Researcher: The target is a DUF2283 domain-containing protein from the DPANN group: MAKVNTKIDYDKEEDTLFLSKGRKVKASIDIGDFIIDVDMNGFITGIEILNASENLKLSEKQLASLQEASMVVTYKPNYVIIYLVMKFKEKEKDLTIPLTVDLGHGSVRTEKANFAVA

The starting design is an 80-residue minibinder: RRLSAAEQLLQVLRERGEGDEEVPEPNDDDANAVTSTSTRDIPEPGGLGIRVTLGTTLVRKDDDVVLRVYLVIPLYRRPQ

Predicted starting complex, target first:
Amino acid sequence: MAKVNTKIDYDKEEDTLFLSKGRKVKASIDIGDFIIDVDMNGFITGIEILNASENLKLSEKQLASLQEASMVVTYKPNYVIIYLVMKFKEKEKDLTIPLTVDLGHGSVRTEKANFAVA
Amino acid sequence: RRLSAAEQLLQVLRERGEGDEEVPEPNDDDANAVTSTSTRDIPEPGGLGIRVTLGTTLVRKDDDVVLRVYLVIPLYRRPQ
């Protein structure tokens, strides 16, 4: 089974994540913050996630680094399950800033480089 | 008389025949995984609603950040 999504897009201005297999959409159905695109043959081809940073608990910066994704859908008589796997770039290995954020304004020290040591 | 979101989705999905893709197995034993699950009651007319489940698992491993999401959408409505 090939788990291929051909289109991915994160709109930072709108905070909207879009994933699609790229088939022609017959219907789009709004379910809260999720918009489900169904193709001409009745298969789910795409999903839009509004307020993506809040819903996925990732920063907009992290979401903007999306490299690849896949979507697999399970169709059951009383529900549908949409599974997404998304891979993001670890932008930089230097994560020293998180160690200073607890001091509020005017960070005065870098306490640990544990993220750089492993 | 407008169909609810759940009824619209069910109607569209019924035009599809049976047969599902296999669901990928999540990695539940990863010590670096952070998992969150929430439910949302999405209101529908008539005092009814759709309870959607959203689950996320975030794994930071080596040079990769991987987010696994599952979204369960019922094809029925329930009283709120």

Where do they meet?

Modeller: The binder's third strand pairs with the target strand running through V80, I82, L84 and M86. Binder L71 and I73 cover a hydrophobic patch including target I31, F34 and I36, while the binder's helix and following loop reach target I29, Y75 and Y83. All structures and binding outcomes here are computed, not measured.

Researcher: What does D20G+A31P+V66I do?

Modeller: It is predicted to bind better and becomes the running best. Binder loop position 20 loosens its contact with target Y75, while binder E21 gains a backbone hydrogen bond to target V73. Glycine's flexibility may permit that pairing, though its effect isn't isolated. Binder P31 and I66 contribute little contact.

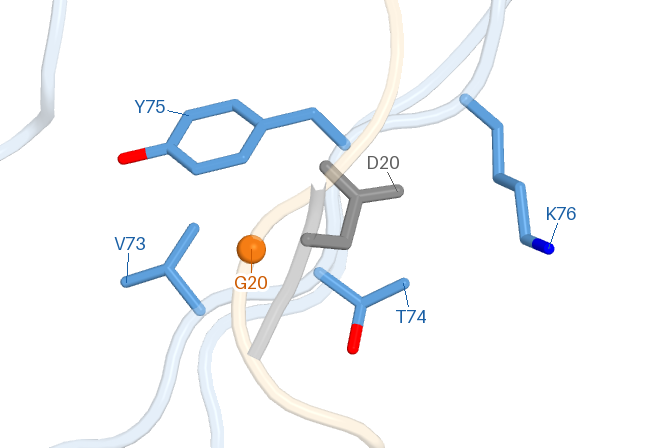
Binder D20G beside target V73 and Y75, with the old side chain gray, the new orange and target residues blue. Only one of the repeated predictions is pictured each time, with dashes for its possible hydrogen bonds; the text follows the consensus of the predictions, so the two can differ.

Researcher: And V65P+P74L on top of that?

Modeller: The pair is expected to enhance affinity and is carried forward. The pose shifts: binder P65 lacks valine's backbone bond to target F88 but rests against target F88, K93 and L95. Further along the third strand, binder L74 settles against target N78 and Y79. Better packing at either end could explain the gain.

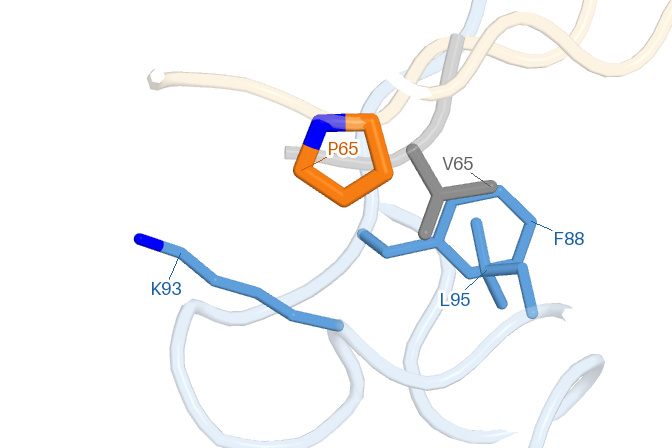
Binder V65P near target F88, K93 and L95, with the old binder overlaid on the new pose.

Researcher: What about T56L+L71T+V72M?

Modeller: Predicted binding is far worse. Binder position 71 gives up target F34 and I82, and binder M72 takes over both, suggesting the strand slips out of register. Small, polar threonine may suit that hydrophobic patch poorly. Binder position 56 also loses target L56.

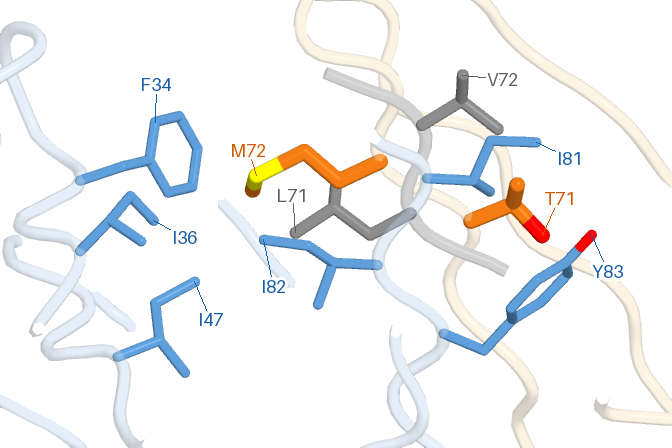
Binder L71T+V72M near target F34, I82 and Y83, with the old binder overlaid on the new pose.

Researcher: How does L13S+R14S+V23T+Y70V fare?

Modeller: This candidate is expected to reduce affinity. In the binder's helix, S13 loses leucine's packing against target N78 and Y79, and in its loop T23 loses target I81. Binder V70 still meets target Y83. Reduced nonpolar contact is a plausible cause.

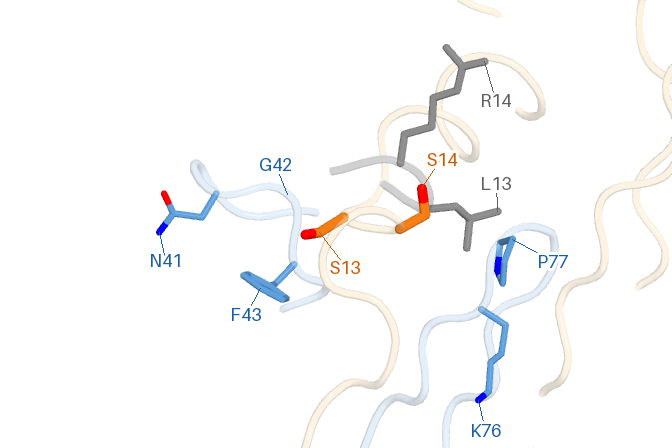
Binder L13S+R14S with target F43, K76 and P77, the old binder overlaid on the new pose.

Researcher: And T35Q+L67V+V69P+L74F?

Modeller: A large drop in affinity is predicted. Shortening binder L67 accompanies a shifted pose and lost contact with target L66, M86 and F88, including the backbone bond to M86. That looks costly, although binder Q35 also loses target V108. Binder P69 keeps its bond to target L84, and binder F74 adds target F115.

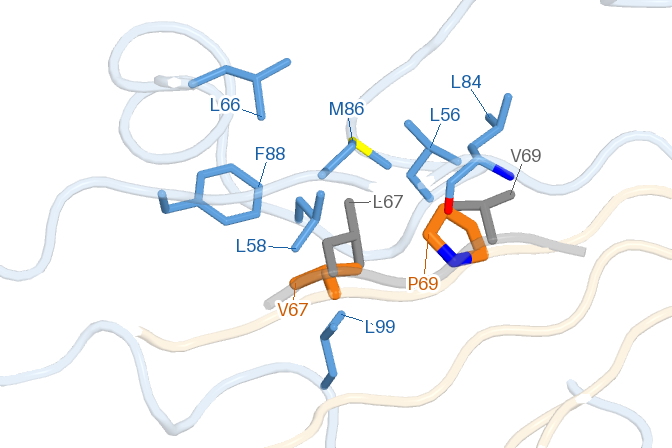
Binder L67V+V69P among target L66, L84, M86 and F88.

Researcher: What happens with A5Y+G17W+I42N+Y76M?

Modeller: It is predicted to bind far worse, and no reliable placement emerges. Previously, binder I42 lay against target I31, and binder Y76 against target F115. Disturbing these, or adding bulk at binder positions 5 and 17, might be responsible.

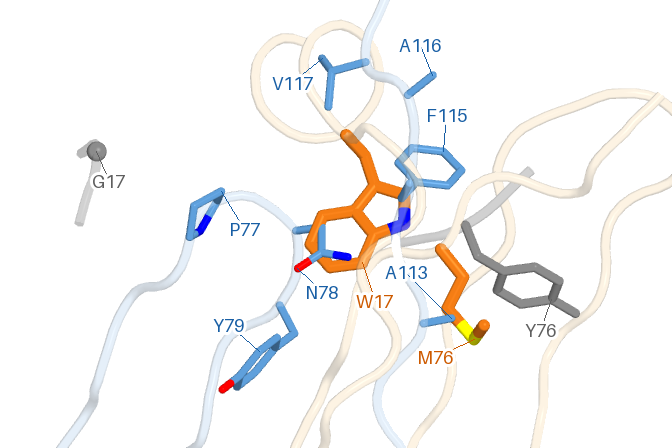
Binder G17W+Y76M placed on the earlier pose, near target P77, N78 and F115.

Researcher: And E15I+P26I+R68V+L71F?

Modeller: Expected affinity is about the same, so the running best stays. Binder F71 keeps leucine's contacts and also reaches target I47 and I49, suggesting room for a ring. Binder I26 picks up target Y83 as binder position 68 releases it.

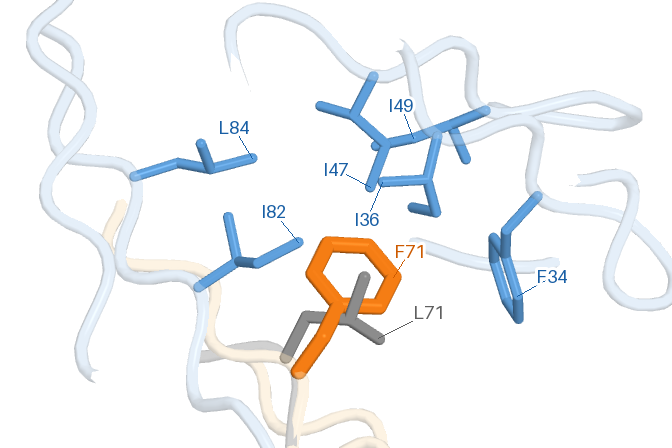
Binder L71F among target F34, I47, I49 and I82.

Researcher: What about E18D+P24E?

Modeller: Predicted binding hardly changes. The binder loop loses position 18's salt bridge to target K76 and position 24's packing against target Y83, so neither appears essential.

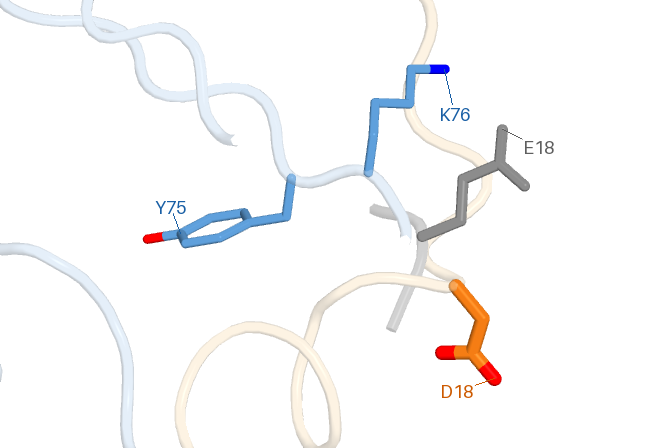
Binder E18D beside target Y75 and K76.

Researcher: How about Q8Y+E21M+L58A?

Modeller: These substitutions are expected to reduce affinity. The pose shifts, and binder M21 loses glutamate's salt bridge to target K21 and backbone bonds to target V73 and T74. Binder A58 no longer reaches target F88 or L95. Either loss could outweigh binder Y8's new contact with target A27.

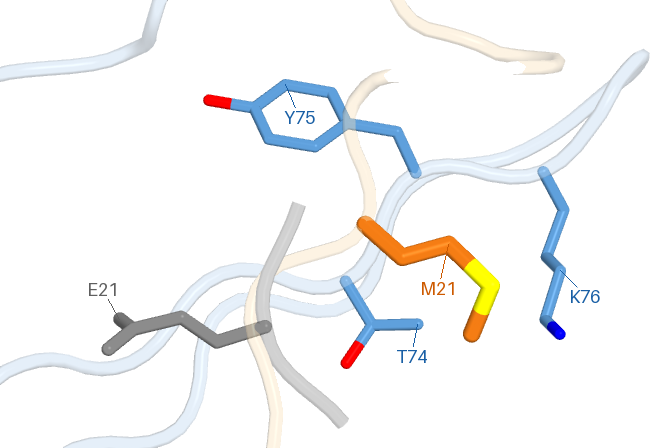
Binder E21M near target T74, Y75 and K76, with the old binder overlaid on the new pose.

Researcher: And G17S+R40F+I50R?

Modeller: The candidate is predicted to bind far worse. Binder position 50 still lies against target I31, but now brings a charge to a hydrophobic surface, which may be unfavorable. Binder S17 and F40 only graze the target, like their predecessors, while binder L58 loses target F88.

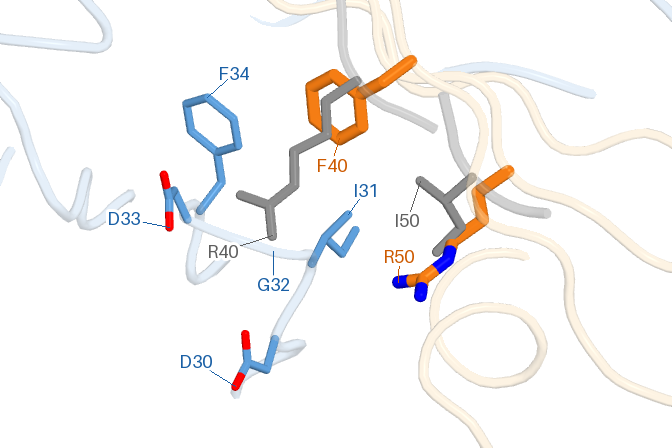
Binder R40F+I50R near target I31, D33 and F34.

Researcher: What does A5M+L10F+R14N+E21K do?

Modeller: It is expected to reduce affinity greatly. Binder K21 loses all of glutamate's contacts, and the pose shifts, with binder F10 meeting target N78 and Y79. Repulsion from target K21 is possible, but lost backbone pairing is a feature shared with the methionine variant.

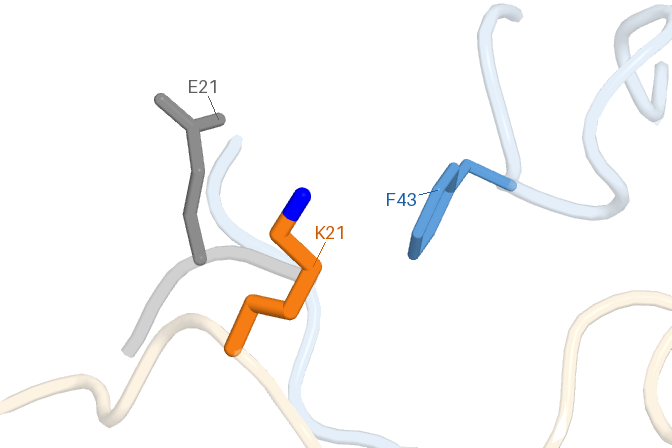
Binder E21K with target F43, the old binder overlaid on the new pose.

Researcher: And V23I+V34T+R40K?

Modeller: Modelled affinity stays level. Binder I23 adds target T74 while keeping target I81 and Y83. Binder T34 loses target T100 and binder K40 makes no lasting contact, so those positions seem peripheral.

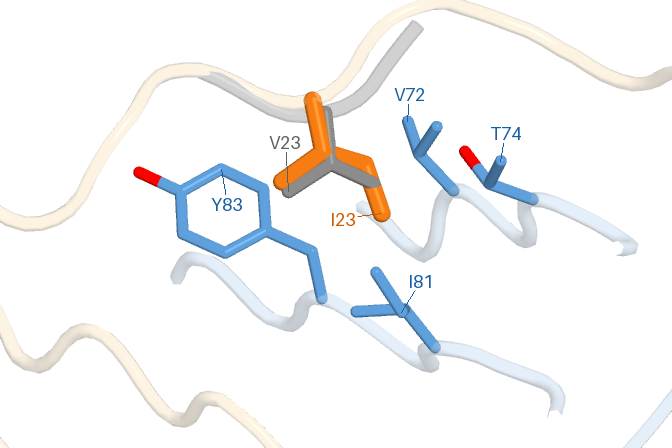
Binder V23I beside target T74, I81 and Y83.

Researcher: What about E18Q+L74N?

Modeller: No real change in binding is predicted. The salt bridge to target K76 disappears again. Binder N74 stays against target Y79 and hydrogen-bonds to the backbone of target N78, perhaps making up for leucine's packing.

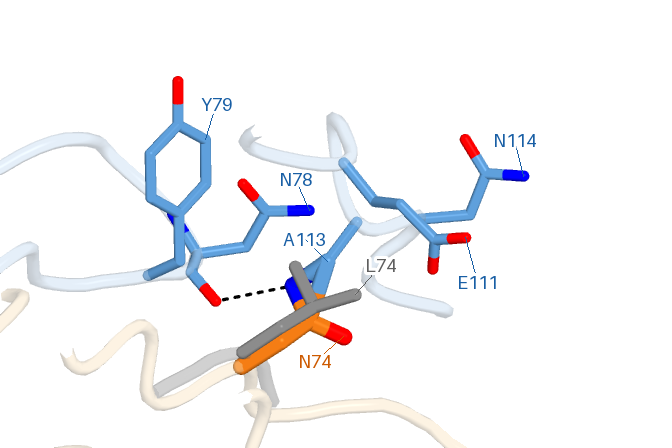
Binder L74N near target N78, Y79 and A113.

Researcher: And G19E+T37S+Y70P?

Modeller: It is predicted to bind about equally well. Binder E19 keeps the backbone bond to target Y75, and binder S37 sheds only marginal contacts. Proline often disrupts strands, yet binder P70 still meets target Y83, perhaps tolerated because this position's backbone doesn't bond to the target.

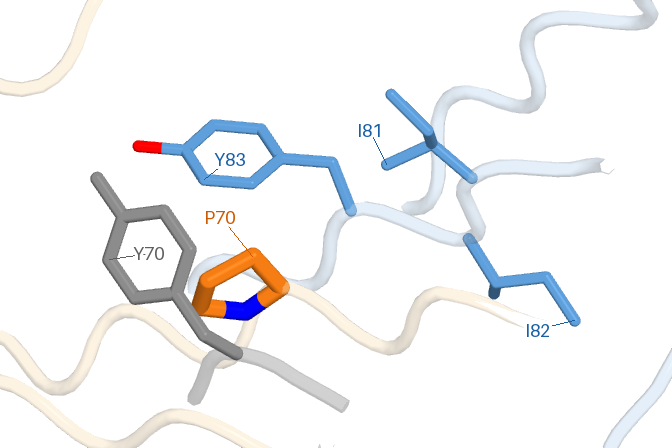
Binder Y70P beside target I81, I82 and Y83.

Researcher: How does L48A+L54Y+L58K+I73K fare?

Modeller: Far worse binding is predicted, with no trustworthy arrangement of the complex. In the running best, binder I73 sits among target I31, I36 and V80, binder L58 against target F88 and L95, and binder L54 against target F34. Lysines probably suit such greasy surroundings badly, though no substitution is isolated.

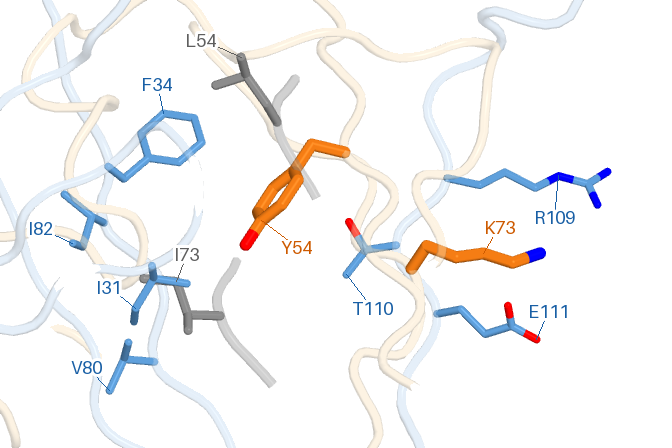
Binder L54Y+I73K placed on the earlier pose, near target I31, F34 and V80.

Researcher: And L13Y+G20R+R51V+L74R?

Modeller: Expected affinity falls steeply. Binder Y13 spreads across target P77 to V80, but binder R74 loses target N78, and binder E21 switches its salt bridge from target K21 to K76. Replacing binder G20 may distort the loop.

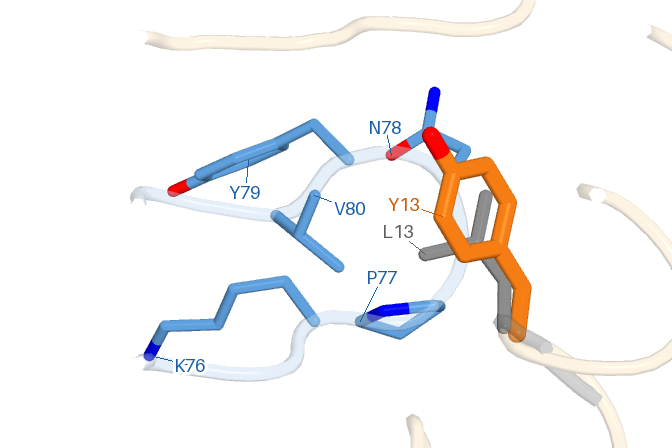
Binder L13Y beside target P77, N78, Y79 and V80.

Researcher: What about L13Y+E22R+S36W?

Modeller: Predicted binding is essentially unchanged. Binder Y13 makes the same contacts as in the previous candidate, which suggests the other substitutions caused that drop. Binder W36 gains target L56 and K57 without evident benefit, and binder R22 remains marginal.

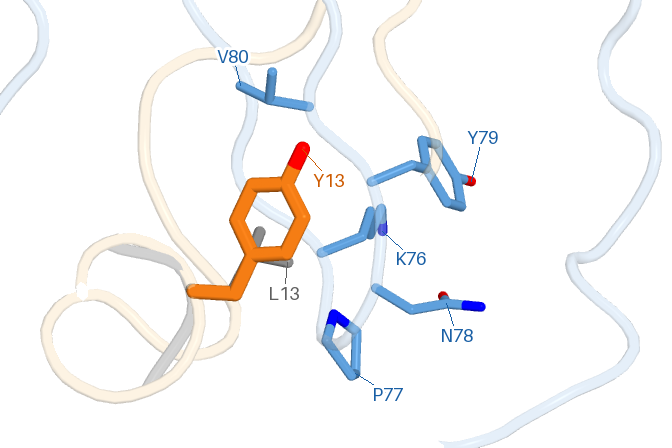
Binder L13Y with target K76 through V80.

Researcher: And L10N+P24L+L75Y+Y76K?

Modeller: This is expected to reduce affinity sharply. Binder K76 loses tyrosine's contact with target F115, and binder L24 only brushes target Y83, while binder Y75 keeps the backbone bond to target N78. Binder L58 also loses target F88. These scattered changes don't clearly explain so large a drop.

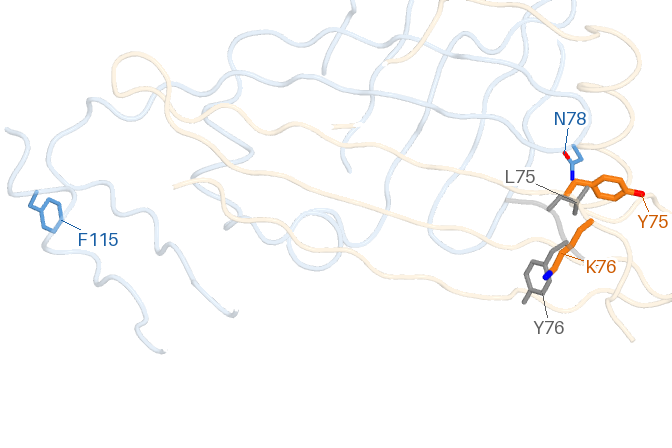
Binder L75Y+Y76K near target N78 and F115.

Researcher: What does V23A+G55R+R68E+V72T do?

Modeller: It is predicted to bind better and becomes the running best. Binder A23 gains a backbone hydrogen bond to target T74, binder R55 reaches target F115, and binder E68 hydrogen-bonds to target Y83, whose hydroxyl suits a carboxylate. Together these may outweigh the loss of target I81 by binder positions 23 and 72.

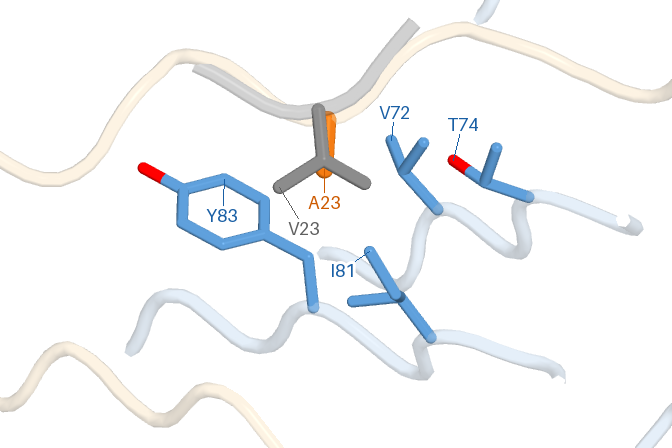
Binder V23A beside target T74, I81 and Y83.

Researcher: Which design is best overall?

Modeller: The one carrying D20G+V23A+A31P+G55R+V65P+V66I+R68E+V72T+P74L. It is predicted to bind far better than the start, with a confidently modelled interface. Its sequence is: RRLSAAEQLLQVLRERGEGGEEAPEPNDDDPNAVTSTSTRDIPEPGGLGIRVTLRTTLVRKDDDPILEVYLTILLYRRPQ

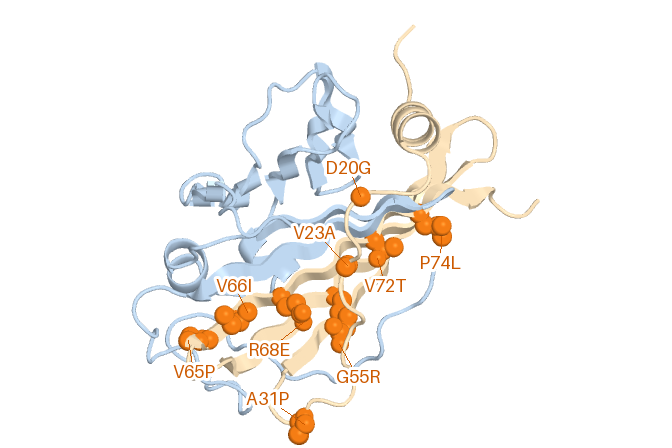
The final complex, with the target pale blue, the binder pale orange and side chains differing from the start as orange spheres.

Researcher: So what does this target want from a binder?

Modeller: The predictions favor a strand paired in register along target N78 to F88, with hydrophobic side chains at binder positions 67, 69, 71 and 73: leucine, valine, leucine or phenylalanine, and isoleucine. Nonpolar binder I42, I50, L54 and L58 extend that surface over target I31, F34 and F88.

They also favor a loop whose backbone bonds to target V73 through Y75, with binder G20 and E21 in place, and a large side chain such as leucine or tyrosine at binder position 13. Binder positions 18 and 70 appear more forgiving.

They disfavor charges on the hydrophobic face, smaller side chains at binder positions 58, 67 and 71, and replacing binder E21. Because the substitutions come in groups, each preference is an inference.